# Mutating a minibinder against a YbaK domain

Our target is a YbaK/aminoacyl-tRNA synthetase-associated domain-containing protein from the Microgenomates group, and the sequence may cover just one domain of it.

The target sequence: MNPQTIKQYIKNKNLDVEFFEHRDIDALTTNGAVLATGAKPENILKVLLFIDNGGNKAIAVIQGSRKVDTKKIPGLKKPDLASPDQVKKFLNGQIGGLAPIALPDGIKKIIDKGILELDFVYGSGGSRYTSIKLNPKIILEQPNCMIMDIAKE

The starting design, a 66-residue minibinder: GKVMEDYEPLTEEDYEEIKRILRGFFKKNGLSEAALDAFMEHIRKNAKNFKEAVELFQKFRKKVKQ

Predicted structure:
Amino acid sequence: MNPQTIKQYIKNKNLDVEFFEHRDIDALTTNGAVLATGAKPENILKVLLFIDNGGNKAIAVIQGSRKVDTKKIPGLKKPDLASPDQVKKFLNGQIGGLAPIALPDGIKKIIDKGILELDFVYGSGGSRYTSIKLNPKIILEQPNCMIMDIAKE
Amino acid sequence: GKVMEDYEPLTEEDYEEIKRILRGFFKKNGLSEAALDAFMEHIRKNAKNFKEAVELFQKFRKKVKQ
Repeated sequence: MNPQTIKQYIKNKNLDVEFFEHRDIDALTTNGAVLATGAKPENILKVLLFIDNGGNKAIAVIQGSRKVDTKKIPGLKKPDLASPDQVKKFLNGQIGGLAPIALPDGIKKIIDKGILELDFVYGSGGSRYTSIKLNPKIILEQPNCMIMDIAKE
Repeated sequence: GKVMEDYEPLTEEDYEEIKRILRGFFKKNGLSEAALDAFMEHIRKNAKNFKEAVELFQKFRKKVKQ
């Protein structure tokens, strides 16, 4: 995924999603995304790939102000956060540049329930230098989504 | 990374992280390293925390046209 694929996905599905460029403000981290968007950390999303030893995969979507409890991810046994090479291999993306939309249909998406309480959220626009602003319910229009409580206390 | 607290005083490590994040923006818009240093000094003098630093940057950003 990259900025062009995200823009094309928004257009093709006629989504109510705003896309914008950061003018080289690097949003690798939540702090960078806050500076890039002006949004609060709780409105910033992280998109994380987890893989276990059996090769089972899950994509977690959670607020930047929170952390994933990997024990709560269903169907994976002791999963690890994917390496940069695995993110490129399986998502054709980079860490800090994974959008919450246009994700592979065949990988399950675990949406932390906390994001659905928000009127809008910000995610990557397919690079560390682009963002999207969207109602979080748009994420649920993708195949293979489930809503769960996956945050650490 | 550590997510900076909205209402806590900024540490020297926080200022250095903000500077690193903003350097690309300054360079992209033809602003010098001296301009970045001046802006970081403006943050030090006028922002009590990360929330205020973000607000100062958003105002500055609007004045910098592409």

The site on the target has a helical stretch, including T30, N31, G32, V34 and L35, flanked by loops that carry R23, D24, I25, D26 and G38, with P41 and Y129 at the edges. The binder approaches with its N-terminal loop and its first and third helices.

All structures and outcomes here are computational predictions, not experimental measurements. Each mutant is built on the current lead and compared with it, beginning with the starting design.

## I to Q at position 21 and V to F at position 54

This pair of binder mutations scores far below the starting design. I21 originally rests against the target's N31, G32 and L35, and V54 against the target's V34. The mutant cannot be placed reliably, so we have no new contacts to read. Glutamine may be too polar or phenylalanine too bulky, but we cannot separate the two.

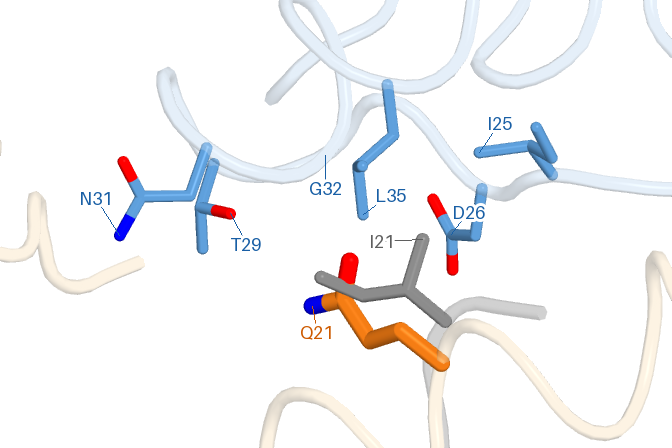
I to Q at position 21 near the target's N31, G32 and L35, with the old side chain gray, the new one orange and target residues blue. Each close-up shows one of several predicted models, with close polar atoms joined by dashes; the text counts only contacts that most of the models share.

## E to Y at position 17

The predicted effect of tyrosine here is strongly negative. The binder's E17, in the first helix, lies against the target's N31 and hydrogen bonds to it. With tyrosine, no dependable binding mode emerges. A rigid ring probably cannot meet that amide as the flexible glutamate does.

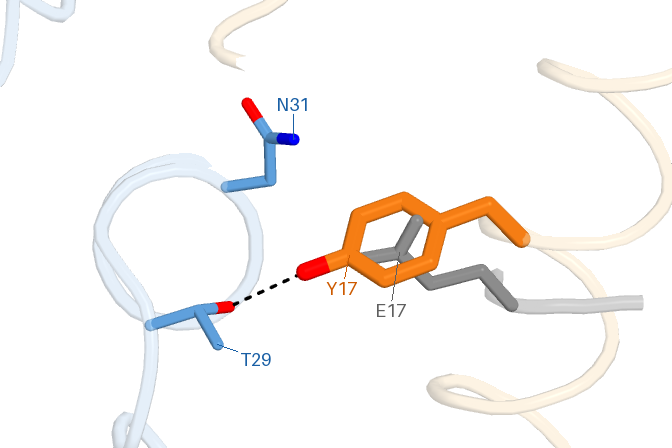
E to Y at position 17, with the target's T29 and N31.

## M to F at position 4 and F to Y at position 57

Together, these mutations rank far worse than the current lead. The binder's M4 touches the target's N31 and bonds to it through the backbone, while F57 covers the target's I25 and L35. The mutant's placement is uncertain. A ring may crowd the loop, or a hydroxyl may sit poorly among nonpolar side chains.

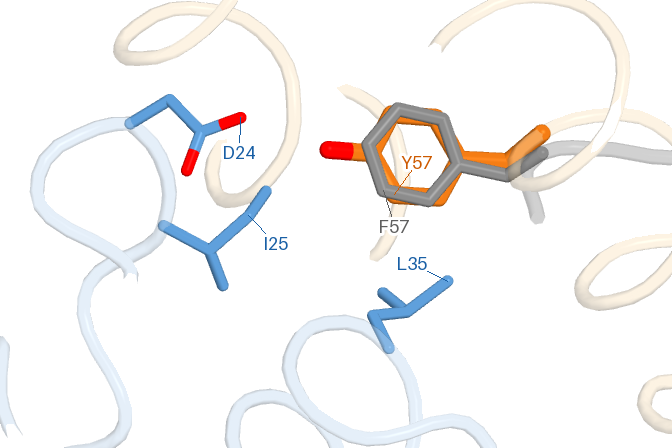
F to Y at position 57, with the target's D24, I25 and L35.

## Q to W at position 58

Tryptophan in this third-helix position is predicted to be deleterious. Like glutamine, it hydrogen bonds to the backbone of the target's L35 and touches G38, and it also reaches T37. The binder's R61 even gains a salt bridge to the target's D24.

However, the binder's I18 and V54 lose the target's L35 and V34, respectively. Perhaps the large ring shifts the binder enough to loosen these nonpolar contacts.

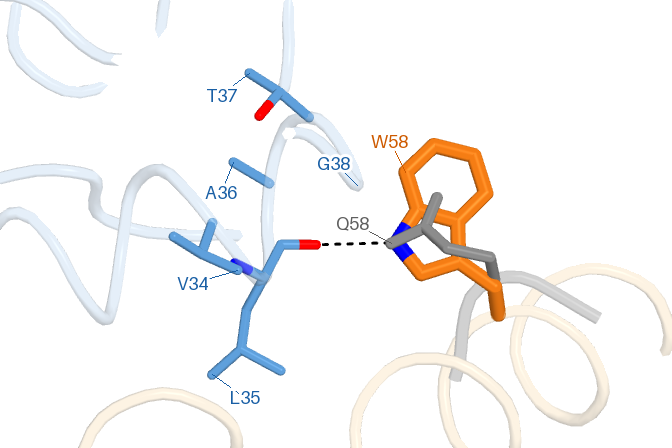
Q to W at position 58, with the target's L35, T37 and G38.

## R to P at position 61

With proline here, the design scores far below the current lead. The binder's R61 lies along the target's I25 and hydrogen bonds to the backbone of A36, despite the like charge of the target's R23 nearby. Proline removes that repulsion and keeps a backbone bond to R23, but gives up both other contacts. Lacking an amide hydrogen, it may also disturb the third helix.

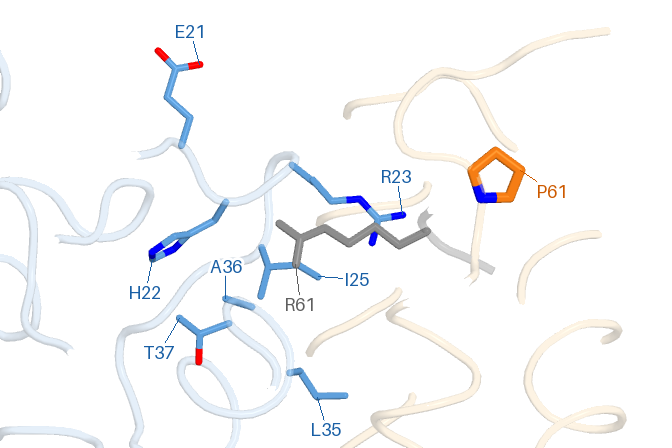
R to P at position 61, with the target's R23, I25 and A36.

## K to R at position 2 and M to I at position 4

These two loop mutations score above the starting design, and the mutant becomes the current lead. Both positions keep their backbone hydrogen bonds to the target's N31, and isoleucine touches that residue as methionine did.

Nearby, the binder's V3 trades the target's P41 for S65, and the binder's D6 picks up P41. The loop seems to settle differently, but the contacts offer no clear reason for the gain, and neither mutation can take the credit alone.

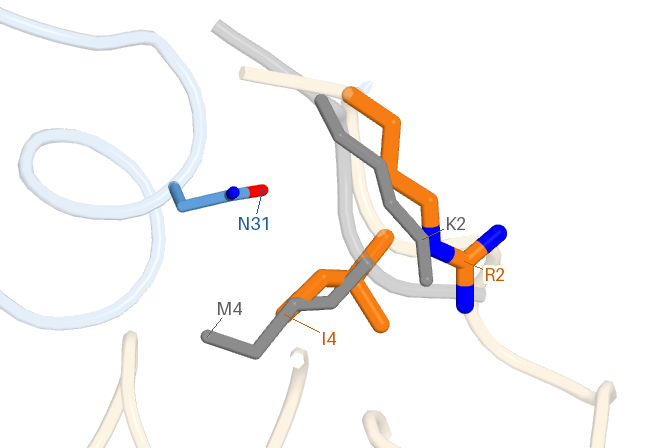
M to I at position 4 and K to R at position 2, with the target's N31.

## G to E at position 24

Glutamate in this first-helix position is predicted to be beneficial, and we carry it forward. Glycine only grazes the target's D24. The binder's new E24 lies against the target's D24 and Y129 and hydrogen bonds to Y129 and the backbone of D26, although it also approaches D26's negative charge. The binder's K28 gains a bond to the backbone of the target's R23.

The new contacts could be responsible. So could simply replacing glycine, whose flexibility tends to destabilize helices.

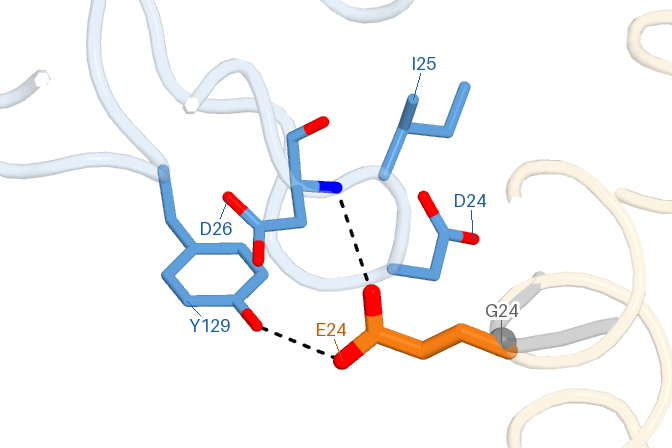
G to E at position 24, with the target's D24, D26 and Y129.

## V to W at position 3 and I to K at position 21

This mutant ranks far worse than the current lead. In the lead, the binder's V3 touches the target's T30 and S65, and I21 covers N31, G32 and L35. After mutation, no trustworthy arrangement is found. Burying a lysine charge against L35 would probably be costly, though the bulky tryptophan could also be responsible.

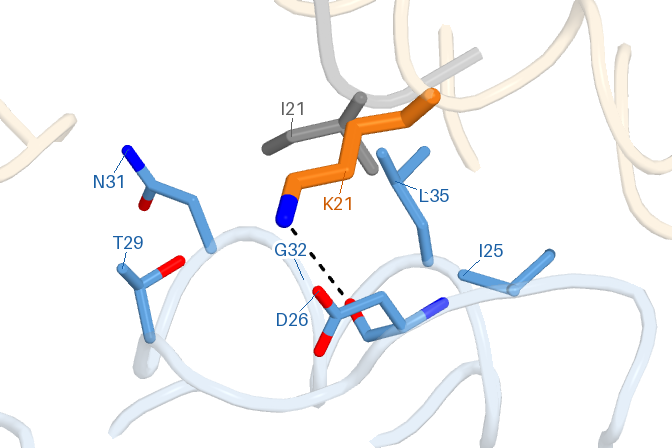
I to K at position 21, with the target's N31, G32 and L35.

## V to N at position 3

Asparagine here is predicted to be harmful. It keeps valine's contact with the target's T30, loses S65 and adds a hydrogen bond to the backbone of G64. A polar group must shed water to make such a bond, so the exchange may not repay the loss of valine's nonpolar surface.

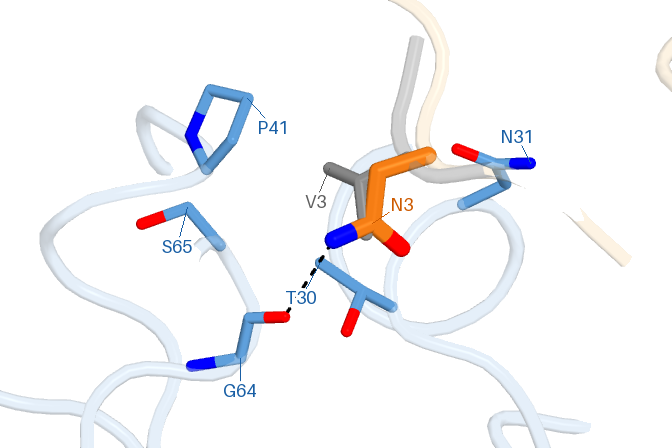
V to N at position 3, with the target's T30, G64 and S65.

## D to S at position 6 and A to E at position 35

The predicted effect of this pair is positive, and both mutations enter the current lead. The binder's D6 touches the target's P41 but sits near the like charge of E42. Serine is uncharged and only brushes them, while the binder's V3 moves from the target's S65 back to P41.

Binder position 35, in the second helix, has no lasting target contact before or after. Relief of repulsion is a plausible explanation, but an indirect contribution from E35 cannot be excluded.

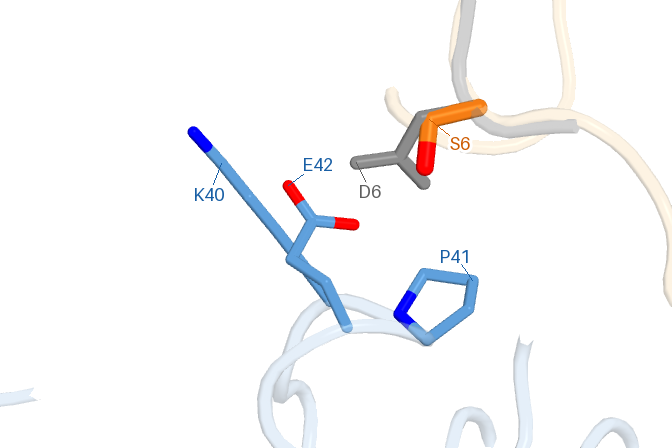
D to S at position 6, with the target's K40, P41 and E42.

## E to D at position 24 and I to L at position 43

These mutations are predicted to be neutral, so the current lead stays. The shorter aspartate loses the hydrogen bonds to the target's D26 and Y129 and only skims the target's D24. Binder position 43, in the second helix, has no persistent target contact with either side chain. Unless leucine compensates, glutamate's bonds seem to be worth little overall.

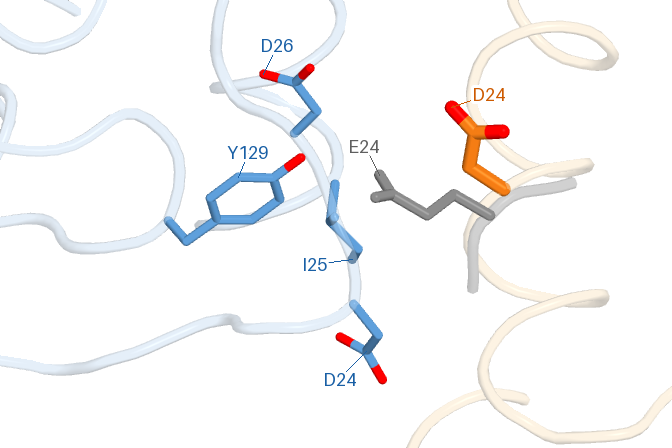
E to D at position 24, with the target's D24, D26 and Y129.

## I to K at position 4 and N to E at position 29

This combination scores far below the current lead. The binder's I4 sits against the target's N31, and the binder's N29 hydrogen bonds to the target's D24. The mutant has no reliable docked position. Glutamate would replace a hydrogen bond donor with a negative charge facing aspartate, a likely problem, although lysine may also unsettle the loop.

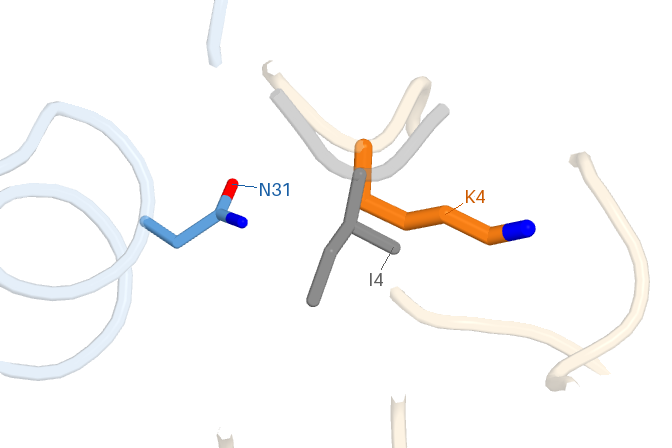
I to K at position 4, with the target's N31.

## F to L at position 50 and V to M at position 54

These third-helix mutations are predicted to be strongly deleterious. In the lead, the binder's F50 covers the target's V34 and L35, and V54 touches V34 and G38. Leucine retains only V34, and methionine only G38.

The binder's L22 and F57 also lose the target's L35. The nonpolar center of the interface appears to open, even though both replacements are hydrophobic.

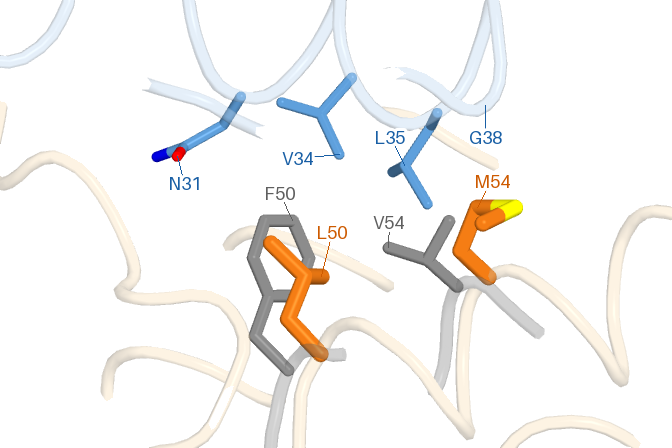
V to M at position 54 and F to L at position 50, with the target's V34, L35 and G38.

## I to F at position 21

On its own, this mutation ranks far worse than the current lead. Phenylalanine keeps isoleucine's contacts with the target's G32 and L35 but loses N31. The binder's L22 comes away from L35, and its E17 gains a hydrogen bond to N31 while no longer nestling against it. Being nonpolar is apparently not enough, and the ring is probably too large for the space.

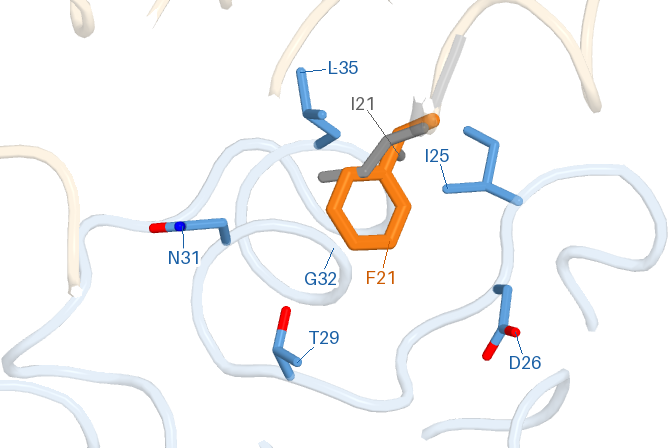
I to F at position 21, with the target's N31, G32 and L35.

## F to L at position 50 and V to N at position 54

This pair is predicted to be harmless, though it offers no gain and is not carried forward. Leucine again keeps the target's V34 and loses L35. Asparagine gives up valine's nonpolar contact with V34, but still touches G38 and hydrogen bonds to the backbone of both.

This mutant differs from the methionine one only at position 54, so that residue accounts for the gap between them. A short side chain that bonds to exposed backbone seems to fit where a longer one does not.

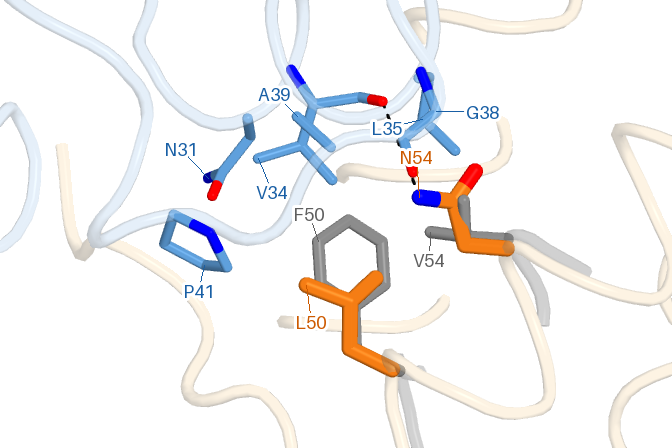
V to N at position 54 and F to L at position 50, with the target's V34, L35 and G38.

## E to V at position 24

Valine scores about level with the current lead, which we keep. It makes only a glancing contact with the target's D24, losing glutamate's bonds to D26 and Y129 along with the repulsion from D26.

Taken with the aspartate mutant, this suggests that those bonds are dispensable, perhaps because the repulsion offsets them. The earlier gain may owe more to removing glycine from the helix.

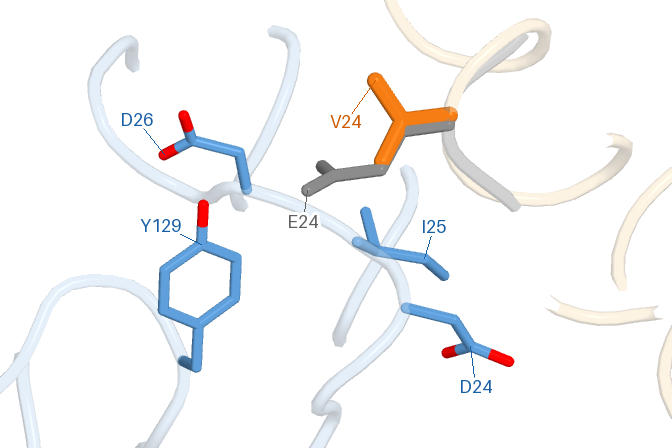
E to V at position 24, with the target's D24, D26 and Y129.

## F to V at position 25 and F to H at position 50

The predicted effect here is strongly negative. The binder's F25 lies against the target's D24 and I25 and shares a backbone hydrogen bond with D24, while F50 covers V34 and L35. The mutant cannot be positioned with confidence. Shrinking one ring and making the other polar probably removes too much hydrophobic surface, though we cannot apportion the loss.

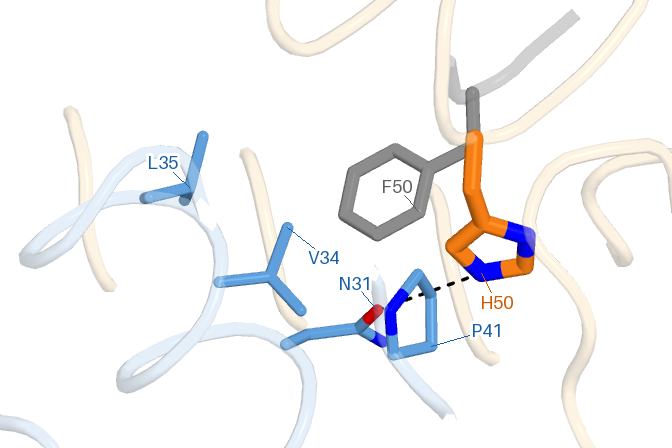
F to H at position 50, with the target's V34 and L35.

## The final design

The best design overall carries K to R at position 2, M to I at position 4, D to S at position 6, G to E at position 24 and A to E at position 35. It scores far above the start, and its interface is modelled with confidence.

Its sequence: GRVIESYEPLTEEDYEEIKRILREFFKKNGLSEAELDAFMEHIRKNAKNFKEAVELFQKFRKKVKQ

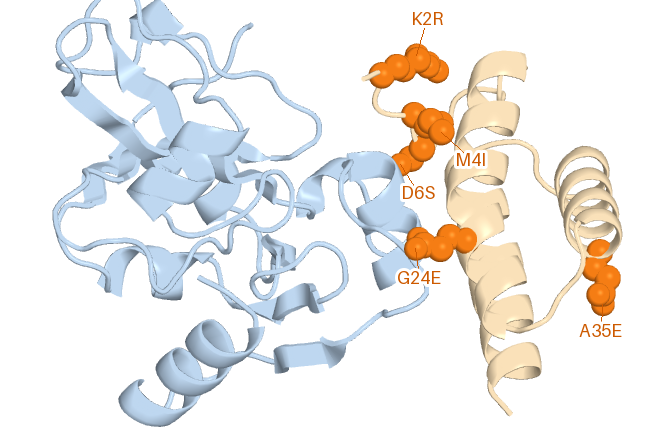
The whole final complex, with the target pale blue, the binder pale orange and the side chains that differ from the start as orange spheres.

## What this target wants from a binder

The predictions favor closely fitted nonpolar side chains over the target's I25, V34 and L35, supplied by the binder's I21, L22, F25, F50, V54 and F57. Isoleucine is preferred at position 21, where every mutant with a replacement ranks far worse. Position 54 favors a short side chain, either valine or, alongside L50, asparagine.

Around that center, the models favor backbone bonds from binder positions 2 and 4 to the target's N31, with valine at position 3 and glutamate at position 17. The binder's Q58 and R61 supply hydrogen bonds to the target's backbone, and N29 and K65 suit the target's acidic D24. Binder position 24 accepts several alternatives to glycine, and an uncharged position 6 may suit the target's E42.

The predictions disfavor large rings at binder positions 17, 21 and 58, proline at position 61 and, less certainly, an acid at position 29. The gains come from mutations at the margins or away from the interface, with the nonpolar center left intact.